# Designing a minibinder for the transcriptional activator HlyU

The binder covers a surface of HlyU from Maritalea that includes a phenylalanine-rich N-terminal helix, strands bearing both nonpolar and polar side chains, and the neighbouring loops.

Target sequence: MSFFKKLFGGGDKAESGPKILGETTVEGLRIVAIEMRAGQEYQLCGRIERTHENGDMDAVQFIRADKLTSADMAEKATLAKGEQIIRERGKTLFDGGENV

Starting binder, 93 residues: QNLISDGELFERVFQFAQFVLRRLGVGSLKAEDIAVAIANASENAREFLIAFYEFAREEFGISKEKFKEQIREFLKFYPPEDLKEFLEIINSQ

The predicted pose of the binder on its target:
């Protein structure tokens, strides 16, 4: 059986989306820590979102080589990285490609 | 061994998967969801790349040679070790 059919055969995997380890808001931007398992470890993976008054949303994703040994550590490291990215990119955060 | 770490390879495969999916017309958020789902079902970066290749072949009919062309295009400005690792994995399939 194909890997795709196992994941999407009975329905869209996006029915609930990927698990979120945690989130925070920094300077009006939502940082989301995404669960990405790599065996027994967690890869540093997250998203930064900006929601406009009309409901439109901008989003950028970040992933790093870092592996964390627990979901709690992955959440904390990912949210901290997201804040660092906001601080570093400032106004240009959503002007480039979708990966930062 | 002088291979890149699994974490580095995992990051690269995740980025590569989204690169390929976007070129196949998949929207960016959907591409992210697909790549995350495949990653979560994989034990390591090697398995992740293999699973993504199988997904791309089954869902989009991509040949092995066209898949390898995408690898070369994505990694053309990366260290040659990355390209060597990707191609070794796919050539064994």
């Amino acid at each position: 059986m194909s890997f795709f059919k196992k994941l999407f055969g009975g329905g869209d995997k996006a029915e609930s989306g990927p698990k979120i380890l945690g989130e925070t808001t920094v300077e009006g931007l939502r940082i989301v820590a995404i669960e990405m398992r790599a065996g027994q470890e967690y890869q540093l993976c997250g998203r930064i979102e900006r929601t406009h008054e009309n409901g439109d949303m901008d989003a950028v994703q970040f992933i790093r080589a870092d592996k964390l040994t627990s979901a709690d550590m992955a959440e904390k490291a990912t949210l901290a990285k997201g804040e660092q990215i906001i601080r570093e990119r400032g106004k240009t955060l959503f002007d480039g490609g979708e990966n930062v | 061994q002088n291979l890149i770490s699994d974490g580095e390879l995992f990051e690269r495969v995740f980025q590569f998967a989204q690169f390929v999916l976007r070129r196949l017309g998949v929207g960016s958020l959907k591409a992210e969801d697909i790549a995350v789902a495949i990653a979560n079902a994989s034990e390591n970066a090697r398995e992740f790349l293999i699973a993504f290749y199988e997904f791309a072949r089954e869902e989009f009919g991509i040949s092995k040679e066209k898949f390898k062309e995408q690898i070369r295009e994505f990694l053309k400005f990366y260290p040659p070790e990355d390209l060597k690792e990707f191609l070794e994995i796919i050539n064994s399939q």

At the start, binder helix 1 lies against target M36, Q43, I63 and K67. Helix 2 reaches target P18, I34 and R47 and, together with helix 3, meets the target's N-terminal helix. Residues below belong to the binder unless identified as the target's.

All structures and outcomes here come from computation, not measurement. Each step is made on, and compared with, the current lead, meaning the best design so far.

## Step 1: Q15K, E32L and E59F

Would you expect these substitutions to destabilise the binder–target complex?

Result: No, the complex is predicted to be greatly stabilised. On helix 2, L32 gives up glutamate's salt bridge to target R47 and hydrogen bond to target Q61, but still rests against the latter. K15 on helix 1 turns a glancing contact with target I63 into packing, and F59 on helix 3 settles against target F4 and K5. Better nonpolar contact may explain the gain, though no single substitution can be credited. This variant becomes the current lead.

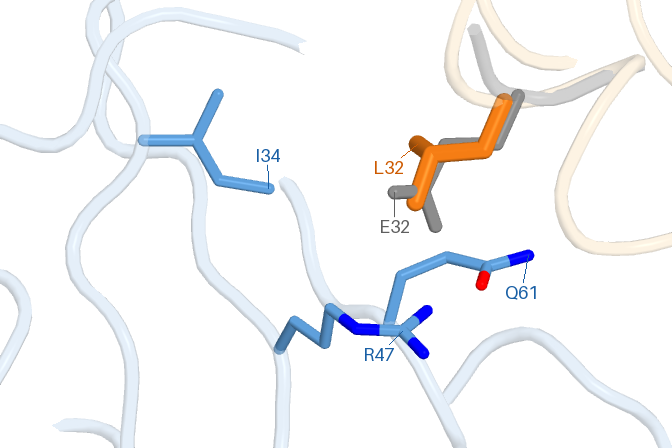
E32L beside target I34, R47 and Q61, with the old side chain gray, the new one orange and target residues blue. In every panel, a dashed line is a polar contact in that particular model; only those that persist from model to model count as bonds in the text.

## Step 2: F55W

Does the F55W variant enhance binding to the target?

Result: No, it reduces predicted binding. Either ring at this helix 3 position lies against target F4 and F8, and N40 even gains a backbone hydrogen bond to target R37. The contacts do not explain the loss; perhaps the larger indole fits less comfortably. F55 stays.

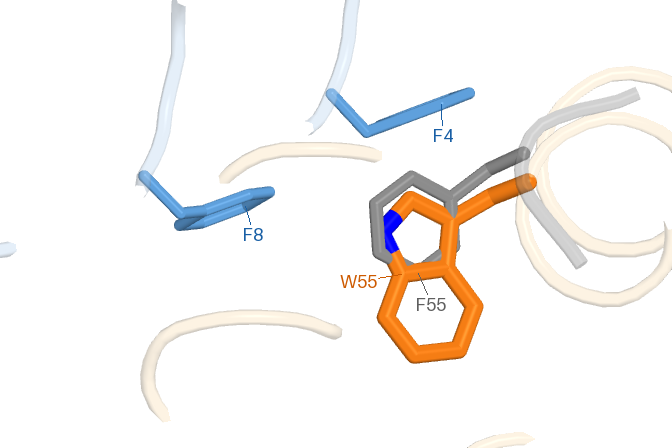
F55W with target F4 and F8.

## Step 3: K30S

If K30S were adopted, would it be worth keeping for binding purposes?

Result: No, modelled binding declines. Neither side chain at this helix 2 position makes lasting contact with the target, so the cause is unclear. The current lead keeps K30.

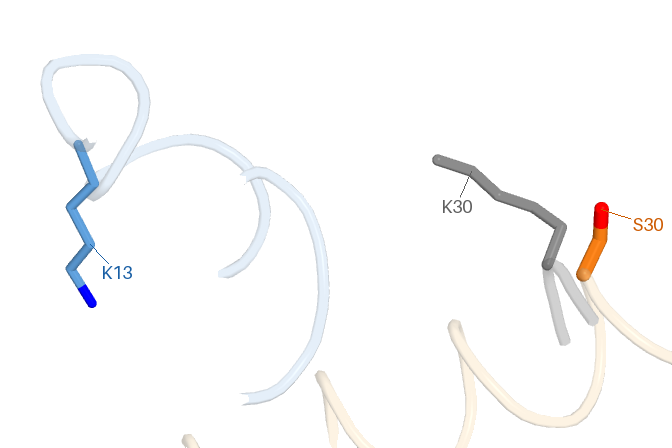
K30S with target K13.

## Step 4: I34E

Would you expect I34E to destabilise the complex?

Result: Yes, the complex is predicted to be less stable. I34 on helix 2 sits against target F8, and glutamate loses that contact. E58 also loses its hydrogen bond to target S2, although K15 reaches target N99. A carboxylate is probably a poor partner for the aromatic patch, and I34 is retained.

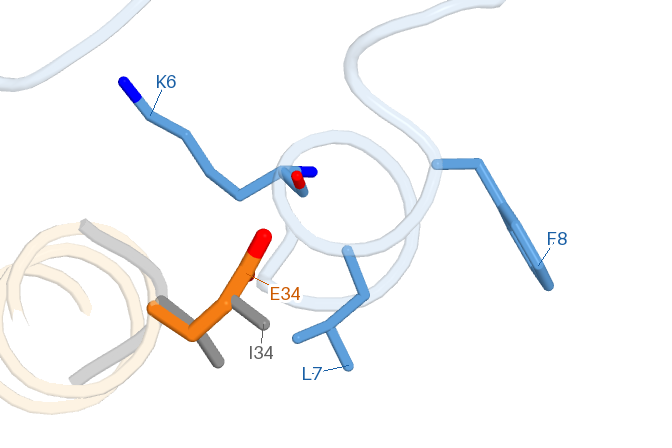
I34E with target K6, L7 and F8.

## Step 5: D6P, F14E and R22F

Does this helix 1 variant enhance binding?

Result: No, it sharply reduces predicted binding, and the binder cannot be placed reliably. In the current lead, D6 and R22 form salt bridges with target K67 and E98 respectively, while F14 covers target M36 and I63. Removing both charge pairs and putting an acid on a nonpolar patch could each do harm. All three are discarded.

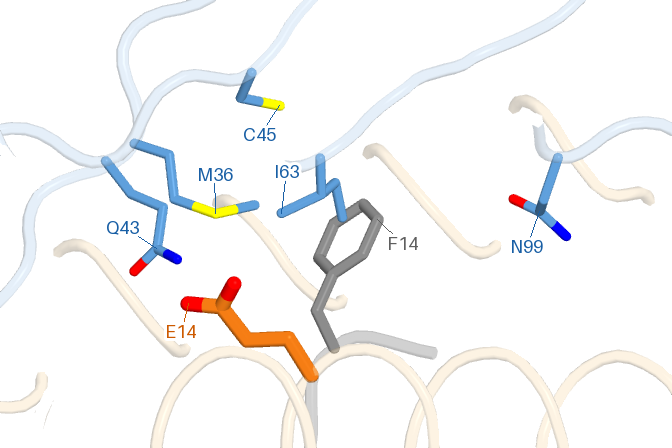
F14E with target M36, Q43, C45, I63 and N99.

## Step 6: E43D

Would E43D be worth adopting?

Result: Not especially; computed binding barely changes. This loop residue hydrogen-bonds to target G39 backbone to backbone, which probably explains why a shorter acid is tolerated. Added packing against target G39, and elsewhere against target A14 and N99, brings no clear benefit. E43 stays.

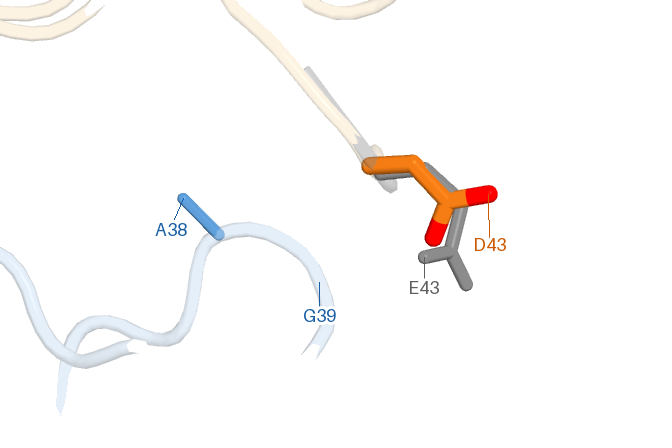
E43D with target A38 and G39.

## Step 7: G7Q, S42Y and E43H

Would you expect this combination to destabilise the complex?

Result: Yes, severe destabilisation is predicted, with no dependable binding arrangement. G7 on helix 1 normally makes a backbone hydrogen bond to target Q43, while loop residues S42 and E43 border the target's R37–G39 stretch. Larger side chains may crowd these close approaches, but their separate effects are unknown. The current lead stands.

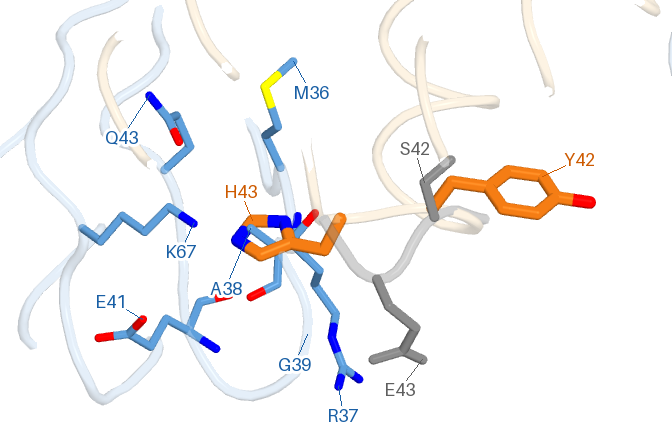
E43H and S42Y, laid onto the earlier design's pose, with target M36, R37, A38, G39, E41, Q43 and K67.

## Step 8: G7S, F10M and N40Q

Do these substitutions enhance binding?

Result: No, modelled binding is far weaker, and the new contacts are too uncertain to describe. Besides altering G7, they remove the F10 ring from target M36, A38 and Q43, and lengthen N40 on helix 2, which hydrogen-bonds to the backbone of target E35 and R37. Even mild changes may upset such precise geometry. None is kept.

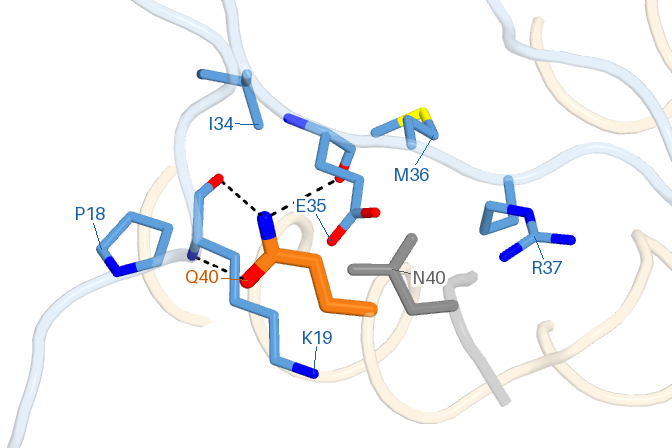
N40Q with target P18, K19, I34, E35, M36 and R37.

## Step 9: F10R

If F10R were adopted, would it be worth keeping?

Result: Yes, predicted binding improves. Phenylalanine on helix 1 offers only packing, against target M36, A38 and Q43. Arginine keeps the contact with target A38 and hydrogen-bonds to target Q43 and the backbone of target R37. Its long stem and polar tip appear to suit this loop. Elsewhere, packing is added at target P18, R37 and N99, while E43 loses its bond to target G39. R10 joins the current lead.

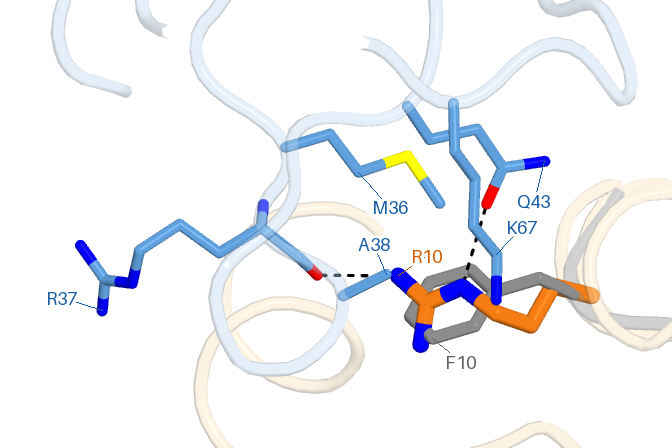
F10R with target M36, R37, A38, Q43 and K67.

## Step 10: E11A

Would you expect E11A to destabilise the complex?

Result: No, the complex is predicted to be stabilised. E11 on helix 1 touches target I63 and R64, and alanine keeps only the first contact. F14 now reaches target C45 and D33 reaches target G17, while E8 loosens from target A65. Trimming a charged side chain beside a nonpolar one may let the helix seat better. A11 is carried forward.

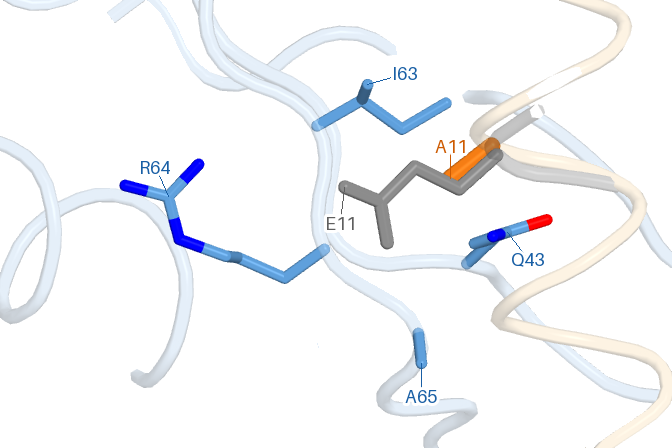
E11A with target Q43, I63, R64 and A65.

## Step 11: S28K, F59E and F86M

Does this variant enhance binding?

Result: No, it reduces computed binding. S28 on helix 2 only grazes the target, whereas K28 lies against target A59 and E98 and hydrogen-bonds to the former's backbone. E59 still meets target F4, but without an aromatic ring, and position 86 on helix 5 stays off the interface. F14, N40 and E54 each lose packing, which may outweigh the additions. The set is dropped.

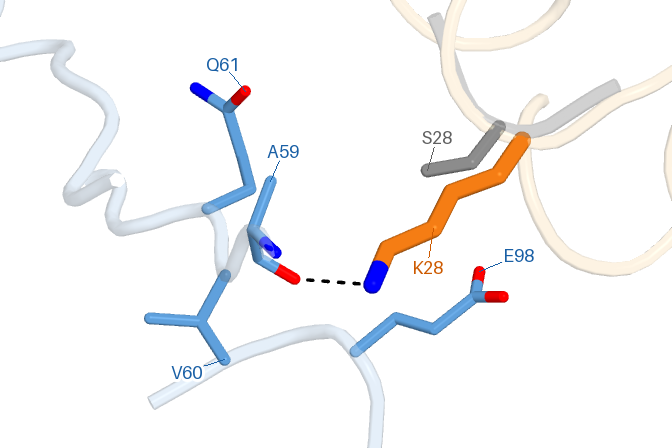
S28K with target A59, V60, Q61 and E98.

## Step 12: A39E

Would A39E be worth keeping for binding purposes?

Result: No, predicted binding declines steeply, leaving the binder's position uncertain. The methyl group of A39 on helix 2 rests on target M36, where a longer, charged side chain probably finds too little room or water. A39 remains.

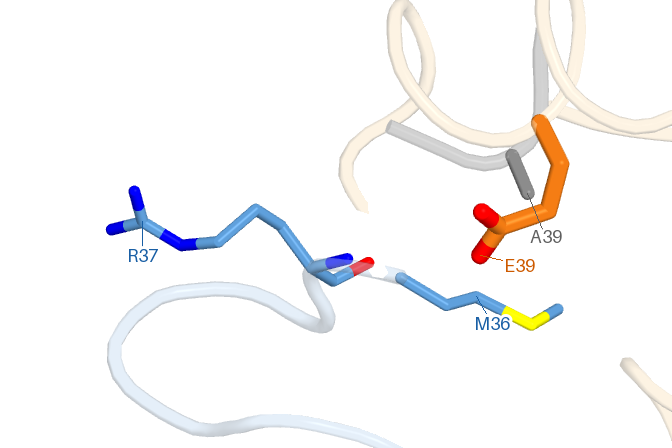
A39E with target M36 and R37.

## Step 13: Q18V, E54Y and F55L

Would you expect these substitutions to destabilise the complex?

Result: Yes, the modelled complex is much less stable. Position 18 on helix 1 stays marginal. On helix 3, Y54 loses glutamate's contact with target F4, while L55 still meets target F4 and F8. New contacts form with target L7, F8 and M57, but D33, A37 and I38 part from target G17, F8 and F4 respectively. This suggests an unfavorable repacking that cannot be assigned to one substitution. None is adopted.

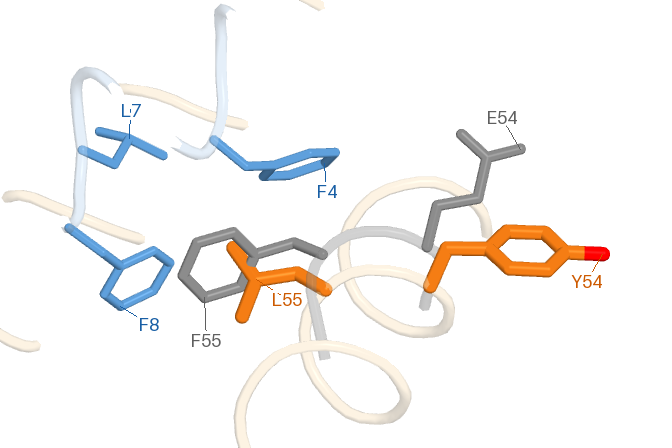
F55L and E54Y with target F4, L7 and F8.

## Step 14: S28K

Does S28K alone enhance binding?

Result: No, it reduces predicted binding. Lysine again replaces serine's faint contacts with packing against target A59 and E98, while D33 loses target G17. These contacts do not clearly explain the decline, but S28K may account for some of the loss in step 11. S28 stays.

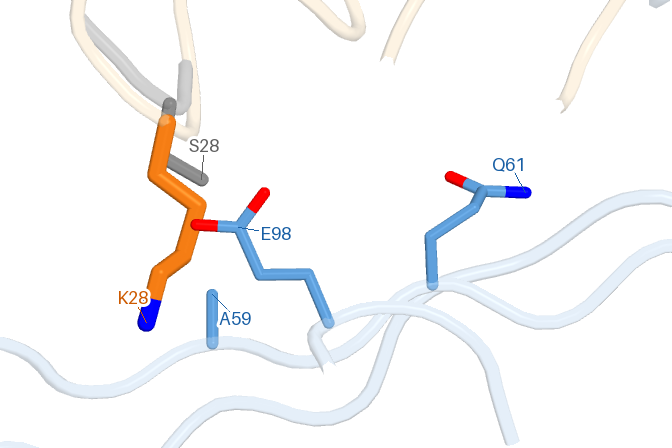
S28K with target A59, Q61 and E98.

## Step 15: I38F

If I38F were adopted, would it be worth keeping?

Result: No, binding is expected to decline. I38 on helix 2 touches target F4, whereas phenylalanine meets target F3 and L7 instead. E54 also loses target F4, and contacts with target C45 and G17 disappear. The ring may push the partners out of register, and it is not kept.

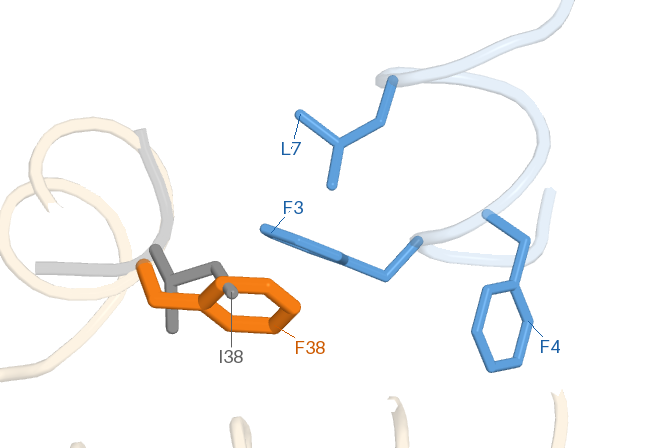
I38F with target F3, F4 and L7.

## Step 16: I38W

Would you expect I38W to destabilise the complex?

Result: Yes, a large loss of stability is predicted. Tryptophan trades target F4 for target F3, and D33, N40 and E54 all lose packing. Together with step 15, this suggests that the penalty grows with side-chain bulk. I38 remains.

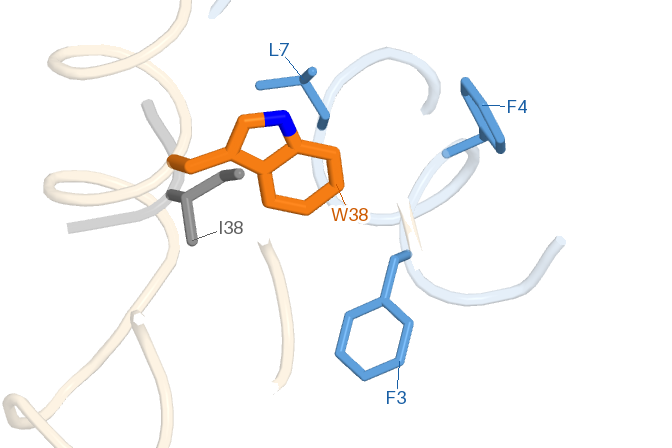
I38W with target F3, F4 and L7.

## Step 17: K30W

Does the K30W variant enhance binding?

Result: No, it reduces modelled binding. Tryptophan merely brushes target F8, where lysine has no persistent contact. Q18 gains packing with target Q61, but D33 and E54 lose target G17 and F4. Since serine also does worse, lysine's charge or helix-forming tendency may help indirectly. K30 is retained.

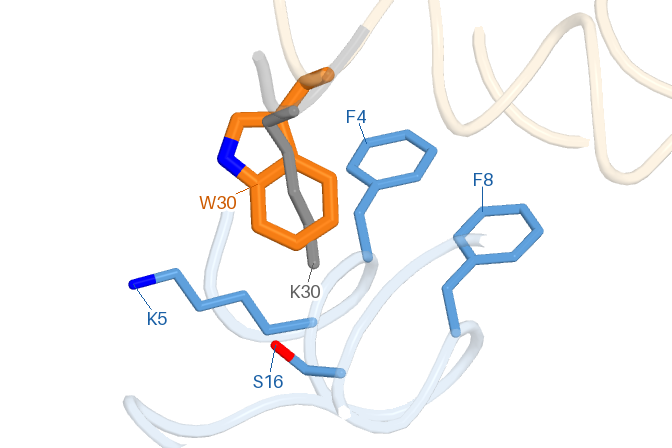
K30W with target F4, K5, F8 and S16.

## Step 18: E8D, R22K and E58M

Would this combination be worth adopting?

Result: No, predicted binding declines. D8 on helix 1 and M58 on helix 3 firm up light contacts with target A65 and F4 respectively. K22 preserves the salt bridge to target E98, which also gains a hydrogen bond from S28. However, K15 loses target I63 and N40 loses its packing against target R37, and those contacts may matter more. The current lead is unchanged.

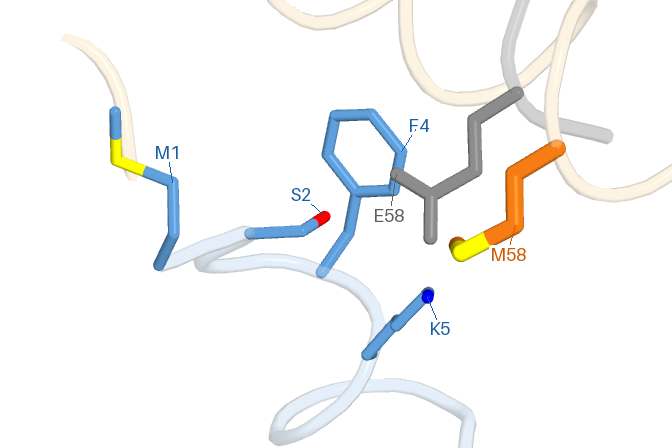
E58M with target M1, S2, F4 and K5.

## Step 19: G7T, R10H and A41L

Would you expect these substitutions to destabilise the complex?

Result: Yes, the complex is predicted to be far less stable, and no trustworthy arrangement emerges. Threonine adds bulk where G7 approaches target Q43, histidine may be too short for R10's hydrogen bonds, and leucine may crowd target F3, which A41 touches from helix 2. Any of these could contribute, and all are discarded.

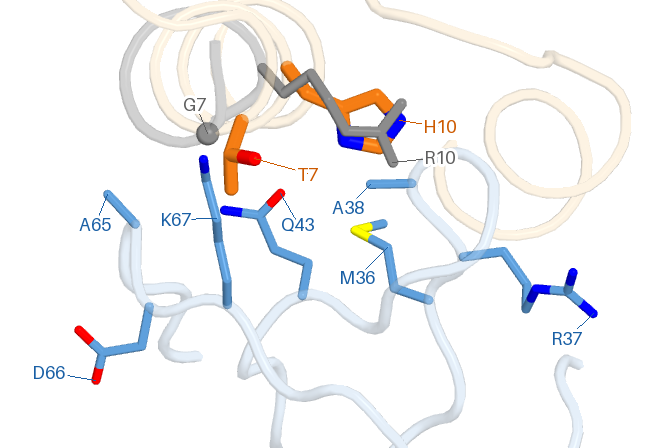
R10H and G7T with target M36, R37, A38, Q43, A65, D66 and K67.

## The resulting design: F10R, E11A, Q15K, E32L and E59F

The overall best design is the one reached in step 10. It is predicted to bind far better than the start, with a confidently modelled interface.

Final sequence: QNLISDGELRARVFKFAQFVLRRLGVGSLKALDIAVAIANASENAREFLIAFYEFAREFFGISKEKFKEQIREFLKFYPPEDLKEFLEIINSQ

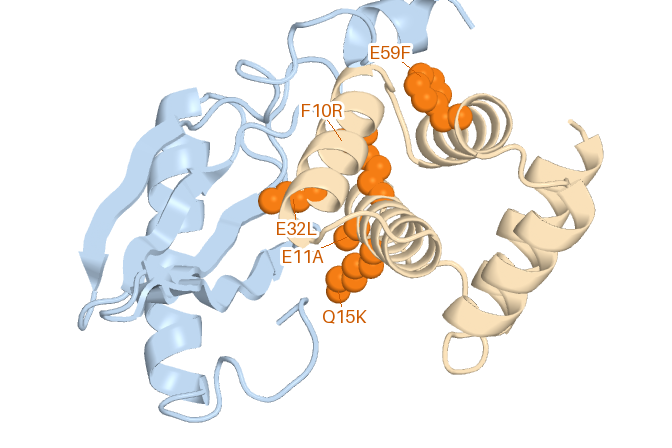
The whole final complex, with the target pale blue, the binder pale orange and side chains that differ from the start as orange spheres.

## What this target wants from a binder

Along helix 1, the predictions favor a long hydrogen-bond donor, R10, facing target R37 and Q43, and a small A11 against target I63. The best design also lays aromatic F14 across target M36, C45 and I63, with K15 alongside and flanking salt bridges from D6 and R22, although these positions are varied only in groups.

On helix 2, the favored design places nonpolar L32 and V36 on the target's strands, small A39 on target M36, and the N40 amide at the backbone of target R37. The target's F3, F4 and F8 are met by mostly nonpolar partners: aliphatic I34 and I38, small A37 and A41, and aromatic F55 and F59 from helix 3.

The predictions disfavor glutamate at binder positions 34 and 39, aromatic rings at 38, tryptophan at 55, lysine at 28, and serine or tryptophan in place of K30. Every variant that enlarges G7 also fares much worse, though always with other substitutions present, so glycine is the cautious choice there.